The target is ketohydroxyglutarate aldolase from Pseudonocardia, possibly just one domain of it.

Target sequence: MSGRVLVSVTDGHAIDDVAAACAAAGLQVEKVLRGVGVVVGTCDDAQRAGLAGIAGVGSVEPDREIRLPPPGSDVQ

Starting nanobody, numbered sequentially like the target: EVQLQESGGGLVQAGGSLRLSCAASGSIGSMLLLGWYRQAPGKQREVVAVIFSSGRTRYVDSVKGRFTISRDNAKNTVYLQMNSLKPEDTAVYYCNVIYSQHPEDGEWGKGTLVTVSS

Here is the predicted structure of the unmutated complex.
């Protein structure tokens, strides 16, 4: 499932380099907000999970850690 | 379409404070990112501050510690509290949004003029 995400870039990393690394991992980059270090793009859930491991990525929002059980688990 | 209207600008002396407001005509709950931007005479529009749907904020270095972005979802309003204003903060200030579901983001409004005299 694809969705729009906001990738925050950490200090000490060039936003254009991080945006390129995110694109190589499958992020469809739409906008780069250089003054505040935010990359806006679209990706699926698998690609989203991979973005957090990229050097220079501080966070990926919206946060998907809402406590919804996966299919087949006990329902809360 | 959500429409955004900026207000709160004015003339203020250096060291003073202003609070800008951005009123939305519709719900801002579907917005991923709300932001304040500014455009000084002869310069390109630049991002100043952003607030995420999570409540997290980020600022351009030149305003860190002086400006605070906030939102009130019940009033569909975003604020920019500007303290310790400097003449270089003089610009037309705009708010704008990035939506969760559409690639087309909000149109730019007329903005609100902030003039900081020395």
């Amino acid at each position: 499932m694809s969705g729009r995400v906001l990738v925050s870039v950490t200090d000490g990393h060039a936003i254009d380099d991080v945006a390129a690394a995110c694109a190589a991992a499958g992020l469809q980059v739409e906008k780069v907000l250089r003054g505040v270090g935010v990359v806006v793009g679209t990706c699926d859930d698998a690609q989203r999970a991979g973005l957090a491991g990229i050097a220079g990525v501080g966070s990926v929002e919206p946060d998907r850690e809402i406590r919804l059980p996966p299919p087949g688990s006990d329902v809360q | 379409e959500v429409q955004l209207q900026e207000s709160g600008g004015g003339l203020v002396q250096a060291g003073g404070s202003l609070r800008l407001s951005c009123a939305a005509s519709g719900s801002i709950g579907s917005m991923l990112l709300l932001g304040w931007y500014r455009q000084a005479p002869g310069k390109q529009r630049e991002v100043v501050a952003v607030i995420f749907s999570s409540g997290r904020t980020r600022y351009v270095d030149s305003v860190k510690g002086r400006f605070t972005i906030s939102r009130d979802n019940a009033k569909n309003t975003v604020y920019l509290q500007m303290n310790s204003l400097k003449p270089e903060d003089t610009a037309v200030y705009y708010c704008n949004v990035i939506y969760s579901q559409h690639p087309e983001d909000g149109e730019w409004g007329k903005g609100t003029l902030v003039t900081v005299s020395s």

Nothing here comes from experiment: all structures and binding effects are computational predictions.

## Variant 1: R58->S and P103->Y

Problem: The binder's R58, in CDR2, lies against target S8 and V36 and hydrogen-bonds to the backbone of V9, V36 and G37. Its P103, in CDR3, grazes target R4 and E30. Would R58->S with P103->Y impair predicted recognition?

Solution: Yes, severely, so the starting design remains the parent sequence. The variant has no reliable docked position. Serine is probably too short to reach the backbone that arginine holds, though the loss of a rigid proline could also matter.

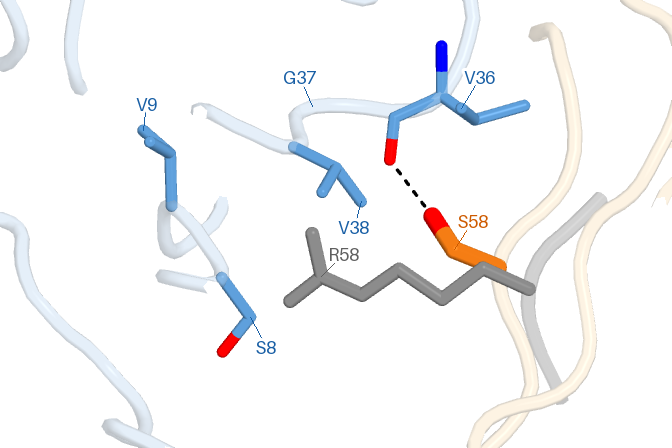
R58->S near target S8, V9, V36, G37 and V38, with the old side chain gray, the new one orange and the target's residues blue. Dashes in these pictures mark polar contacts in a single prediction; the discussion ignores those that don't recur across predictions.

## Variant 2: L32->D and Y59->K

Problem: In the binder's CDR1, L32 nestles against target R4, L6 and P62, while Y59 in CDR2 only brushes target G35 and V36. Do L32->D and Y59->K make a better binder than the parent sequence?

Solution: No, a far poorer one is predicted, and both are dropped. Again no dependable binding mode emerges. Burying a charged aspartate against leucine and proline is likely costly, but the two mutations cannot be judged separately.

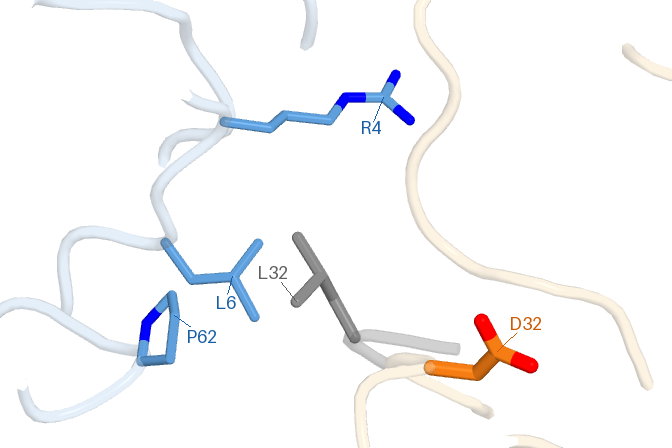
L32->D laid onto the parent's pose, beside target R4, L6 and P62.

## Variant 3: R56->V and D105->Y

Problem: Binder R56 (CDR2) forms a salt bridge with target E61 and hydrogen-bonds to S8 and S59. Binder D105 (CDR3) pairs with target R4 and K31. Is the R56->V, D105->Y variant a weaker or stronger partner?

Solution: Much weaker, the prediction says, and it is set aside. Its placement on the target is too uncertain to read contacts from. Both mutations remove a charge that complements the target, so either could be responsible.

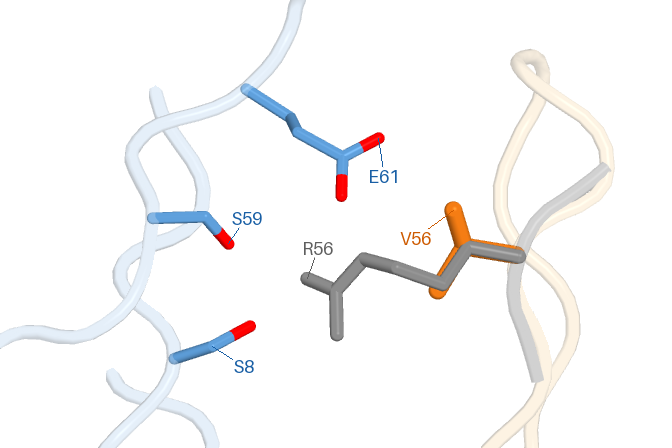
R56->V overlaid on the parent's pose, with target S8, S59 and E61.

## Variant 4: G106->E

Problem: G106, in the binder's CDR3, makes no consistent contact with the target. Would the nanobody bind better or worse after G106->E?

Solution: Better, as modelled, and this variant becomes the parent sequence. E106 forms a salt bridge with target K31, and binder I98 trades its contact with target R4 for one with K31. The gain probably comes from placing a negative charge within reach of that lysine, at a position that offered no side chain before.

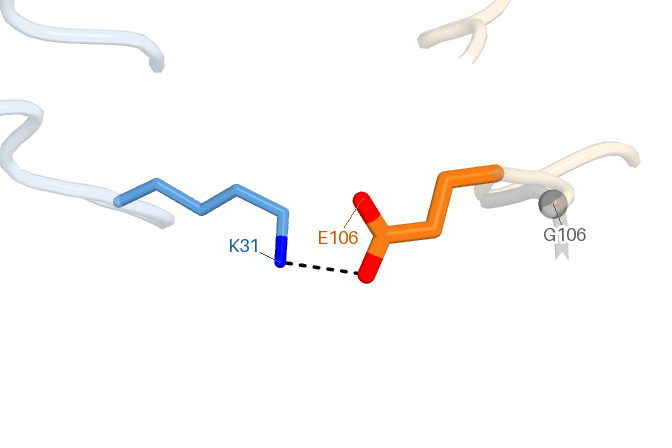
G106->E and target K31.

## Variant 5: S54->G and R56->Y

Problem: Two binder CDR2 residues hold target E61, S54 through a hydrogen bond and R56 through a salt bridge. Would you expect S54->G with R56->Y to loosen the binder's hold?

Solution: Yes, the computed hold loosens greatly, and neither is kept. G54 has no lasting contact, while Y56 rests against target S8 and E61 and hydrogen-bonds to S59. Elsewhere, binder L32 swaps target P62 for D63, R58 picks up target V38, and I98 loses target V40. The ring's contacts seem a poor substitute for E61's lost polar partners.

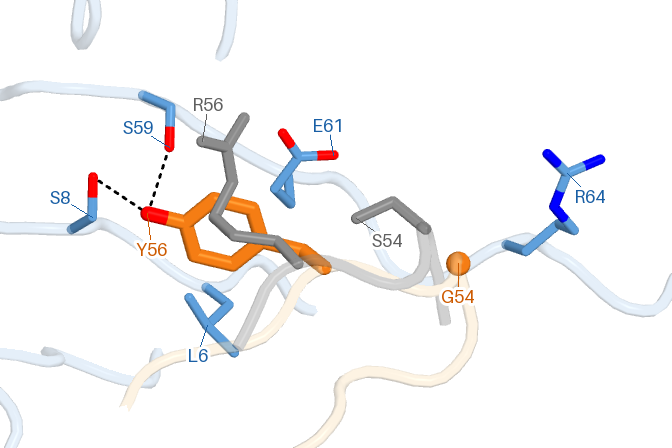
R56->Y and S54->G among target L6, S8, S59, E61 and R64.

## Variant 6: I98->Q

Problem: The binder's I98, in CDR3, sits against target K31 and V40. The claim is that I98->Q impairs recognition. True?

Solution: True, predicted recognition declines, so isoleucine stays. Q98 still touches target V40, reaches R4 and hydrogen-bonds to K31. A branched, nonpolar side chain probably suits the valine and the lysine's carbon stem better, since a polar amide must shed water to sit there.

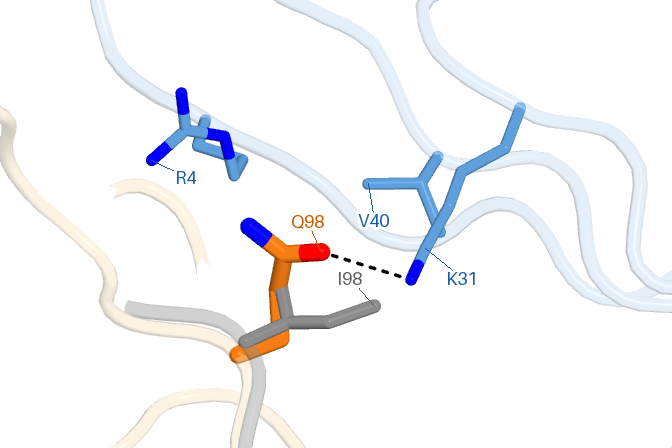
I98->Q with target R4, K31 and V40.

## Variant 7: Y99->I

Problem: Binder Y99, also in CDR3, hydrogen-bonds through its backbone to target R4. Does Y99->I give a better binder than the parent sequence?

Solution: No, it is predicted to be much poorer and is rejected. I99 leans on target R4 and V40, but the backbone bond is gone and binder I98 loses target K31. Isoleucine has the same backbone groups, so the tyrosine side chain may help by keeping the loop in the shape that presents them.

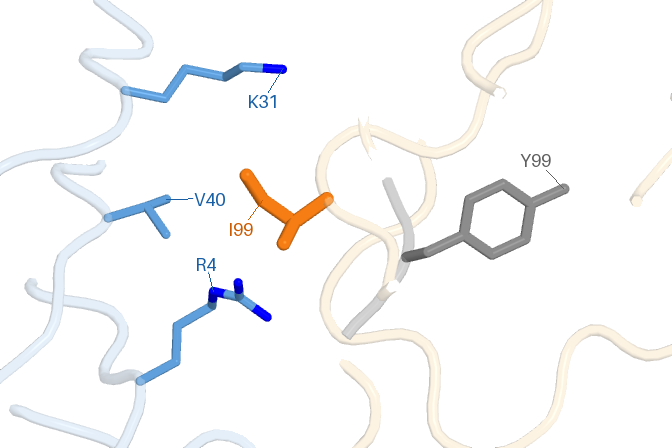
Y99->I near target R4, K31 and V40, with the old binder laid onto the new pose.

## Variant 8: F52->P

Problem: F52, in the binder's CDR2, covers target L6, V38 and E61. Is the F52->P variant a weaker or stronger partner?

Solution: Neither, by prediction, and the parent sequence stands. P52 keeps target L6 and E61 but not V38. Binder L32 loses target P62, and binder D105 comes near the like-charged target E30. The contacts do not explain why these changes cost so little, though proline's small nonpolar ring may cover enough of L6.

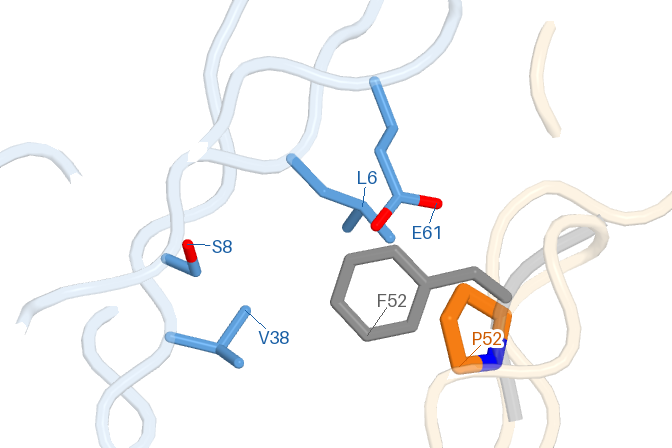
F52->P beside target L6, S8, V38 and E61.

## Variant 9: S53->V and Q101->E

Problem: Neither S53 in the binder's CDR2 nor Q101 in its CDR3 reliably touches the target. Would binding be better or worse after S53->V and Q101->E?

Solution: It is expected to be similar, and the pair is not carried forward. V53 still makes no regular contact, while E101 hydrogen-bonds to target R4 through its backbone. The added charge finds no salt bridge, which may be why little changes.

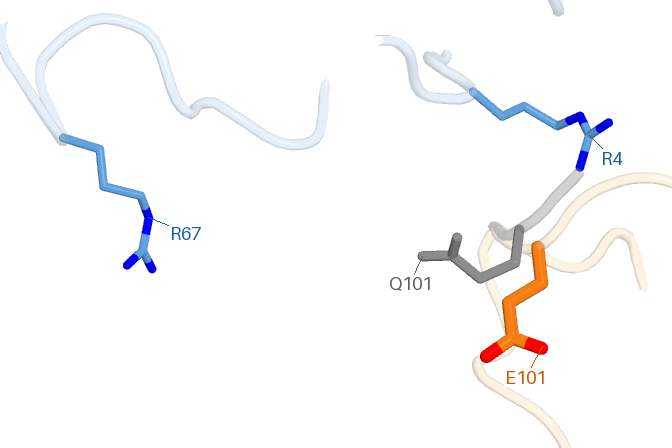
Q101->E with target R4 and R67.

## Variant 10: S30->F

Problem: Binder S30, in CDR1, has no stable contact with the target. Would you expect S30->F to loosen the hold?

Solution: No, the modelled hold is about the same, and serine stays. F30 does not settle against the target either. A large hydrophobic ring presumably earns nothing without a surface to bury itself against.

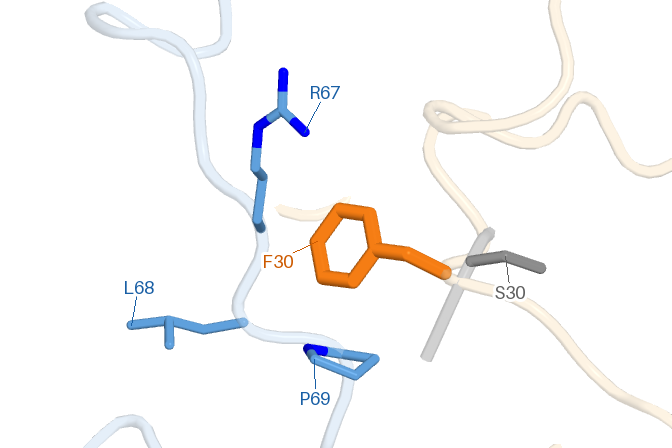
S30->F and target R67, L68 and P69.

## Variant 11: G29->Q and L32->W

Problem: In the binder's CDR1, G29 makes no persistent contact, while L32 fits against target R4, L6 and P62. Is it true that G29->Q with L32->W would impair recognition?

Solution: It is: the predicted loss is large, and both are discarded. Q29 stays unengaged, and W32 touches target R4, V5, L6 and V40 but not P62. Binder R58 loses its bond to the backbone of target G37, and binder I98 loses target V40. Tryptophan may crowd a site sized for leucine, although replacing a flexible glycine could also strain the loop.

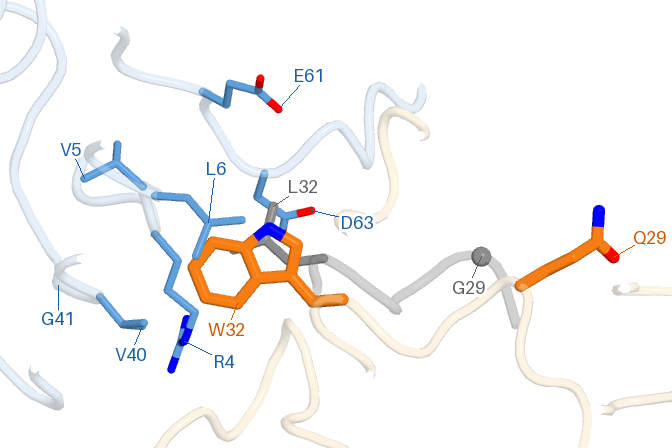
L32->W and G29->Q, with target residues including R4, V5, L6 and V40.

## Variant 12: S100->L

Problem: S100, in the binder's CDR3, only skims target R4. Does S100->L make a better binder than the parent sequence?

Solution: No, the computed result is poorer, so serine is retained. L100 makes the same marginal contact, while binder I98 shifts from target K31 to R4. A bulky nonpolar group seems to disturb the loop without finding a pocket of its own.

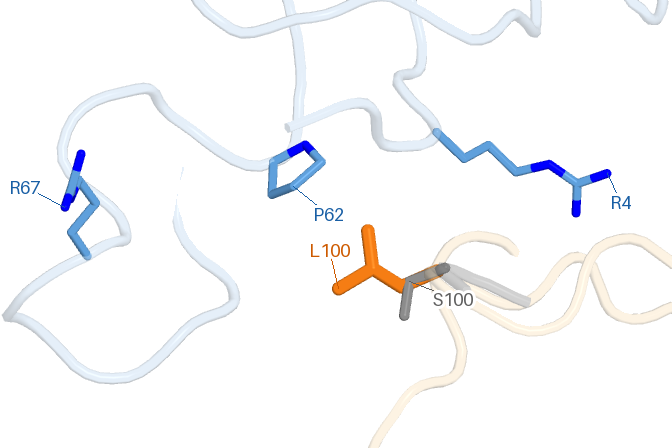
S100->L near target R4, P62 and R67.

## Variant 13: R56->F and Y59->F

Problem: In the binder's CDR2, R56 pairs with target E61, and Y59 lightly touches target G35 and V36. Is the R56->F, Y59->F variant a weaker or stronger partner?

Solution: Far weaker, it appears from the prediction, and it is dropped. The binder shifts on the target, leaving F56 against target S8 and F59 disengaged. Binder L32 and R58 gain contacts with target D63 and G37, but I98 loses target K31 and V40, and Y99 loses its bond to target R4. Every variant lacking R56 fares badly, which implicates the salt bridge, though each carries a second mutation.

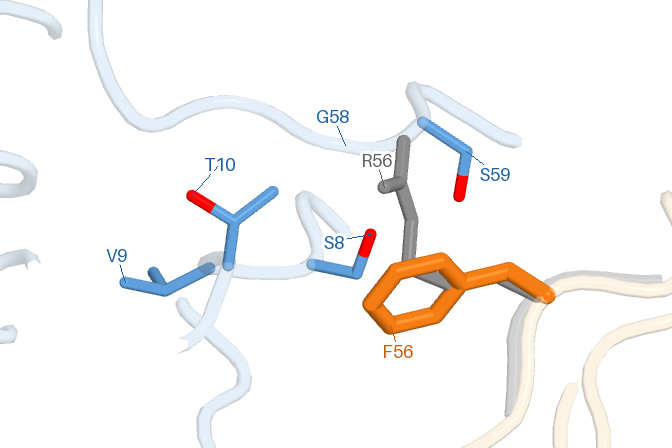
R56->F near target S8, V9, T10, G58 and S59, with the old binder laid onto the new pose.

## Variant 14: S30->D and S100->M

Problem: Binder S30 (CDR1) has no regular partner, and S100 (CDR3) just grazes target R4. Would the nanobody bind better or worse after S30->D and S100->M?

Solution: Worse, as predicted, and the parent sequence is unchanged. D30 finds no partner, M100 only brushes target R4 and P62, and binder E106 adds side-chain packing against target K31. Given the result with leucine, bulk at position 100 is the likelier cause, but the aspartate is not tested alone.

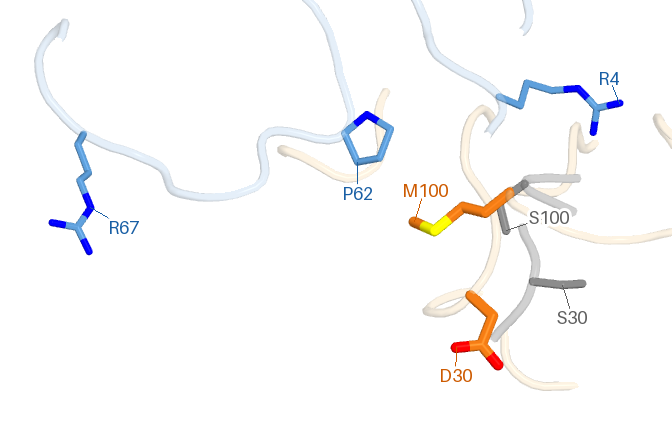
S100->M and S30->D with target R4, P62 and R67.

## Variant 15: Q101->N and H102->P

Problem: In the parent's CDR3, Q101 has no consistent contact and H102 touches target R4 only faintly. Would you expect Q101->N with H102->P to loosen the hold?

Solution: No, the predicted hold tightens, and this becomes the parent sequence. N101 brushes target S2, G3 and R4, while P102 sits against R4 and T42. Binder S100 gains a backbone-to-backbone hydrogen bond with target R4, and binder D105 regains its salt bridge with target K31. Proline may stiffen the loop in a shape that fits this strand, though the credit belongs to the pair.

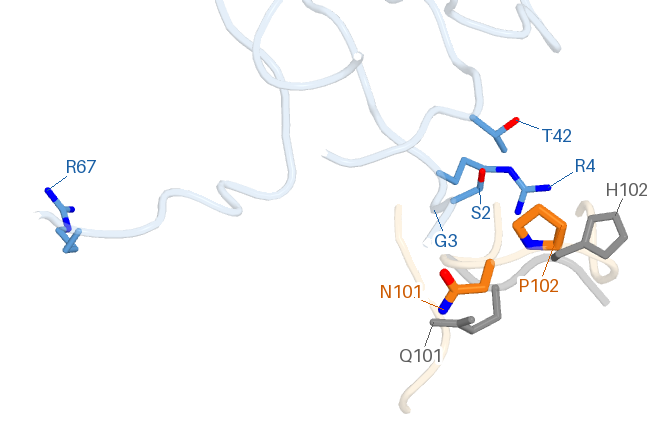
H102->P and Q101->N beside target S2, G3, R4, T42 and R67.

## Variant 16: R58->K

Problem: Binder R58, in CDR2, lies against target V36 and hydrogen-bonds to the backbone of V36 and G37. Would R58->K impair recognition?

Solution: No, predicted recognition stays about level, and the parent keeps its arginine. K58 rests against target V36 and V38 without the backbone bonds, and binder P102 loses its contact with target R4. Those bonds therefore seem dispensable if a long, positively charged side chain still covers the valines.

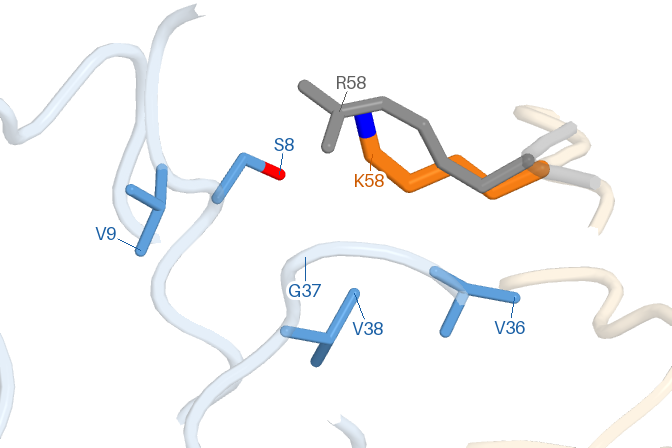
R58->K with target S8, V9, V36, G37 and V38.

## What the target wants

The best design carries G106->E, Q101->N and H102->P, all in CDR3, and is predicted to bind far better than the start.

Final sequence: EVQLQESGGGLVQAGGSLRLSCAASGSIGSMLLLGWYRQAPGKQREVVAVIFSSGRTRYVDSVKGRFTISRDNAKNTVYLQMNSLKPEDTAVYYCNVIYSNPPEDEEWGKGTLVTVSS

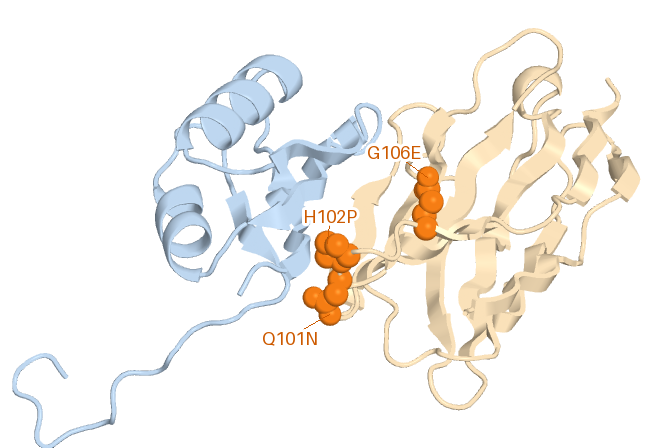
The whole final complex, with the target pale blue, the binder pale orange and the side chains that differ from the start as orange spheres.

The predictions favor a nonpolar core with complementary charges around it. Binder L32, L33 and F52 cover target L6, while V47, V50 and V60 meet the target's G35–V36 loop. Leucine appears to suit position 32, and isoleucine suits position 98 against target K31 and V40. Position 52 tolerates proline.

In CDR2, they favor keeping R56 and S54 for target E61, and a long basic residue, arginine or lysine, at 58. In CDR3, they favor acidic D105 and E106 for target K31, and a loop that offers its backbone to target R4, with tyrosine at 99, a small serine at 100 and the N101–P102 pair.

The modelled results argue against a polar amide at 98, isoleucine at 99 and bulky nonpolar residues at 100. With less certainty, since these mutations come in pairs, avoid charge or extra bulk at 32, an uncharged residue at 56 and a short one at 58. Changes at binder positions 30 and 53, which stay out of steady contact, show no predicted benefit.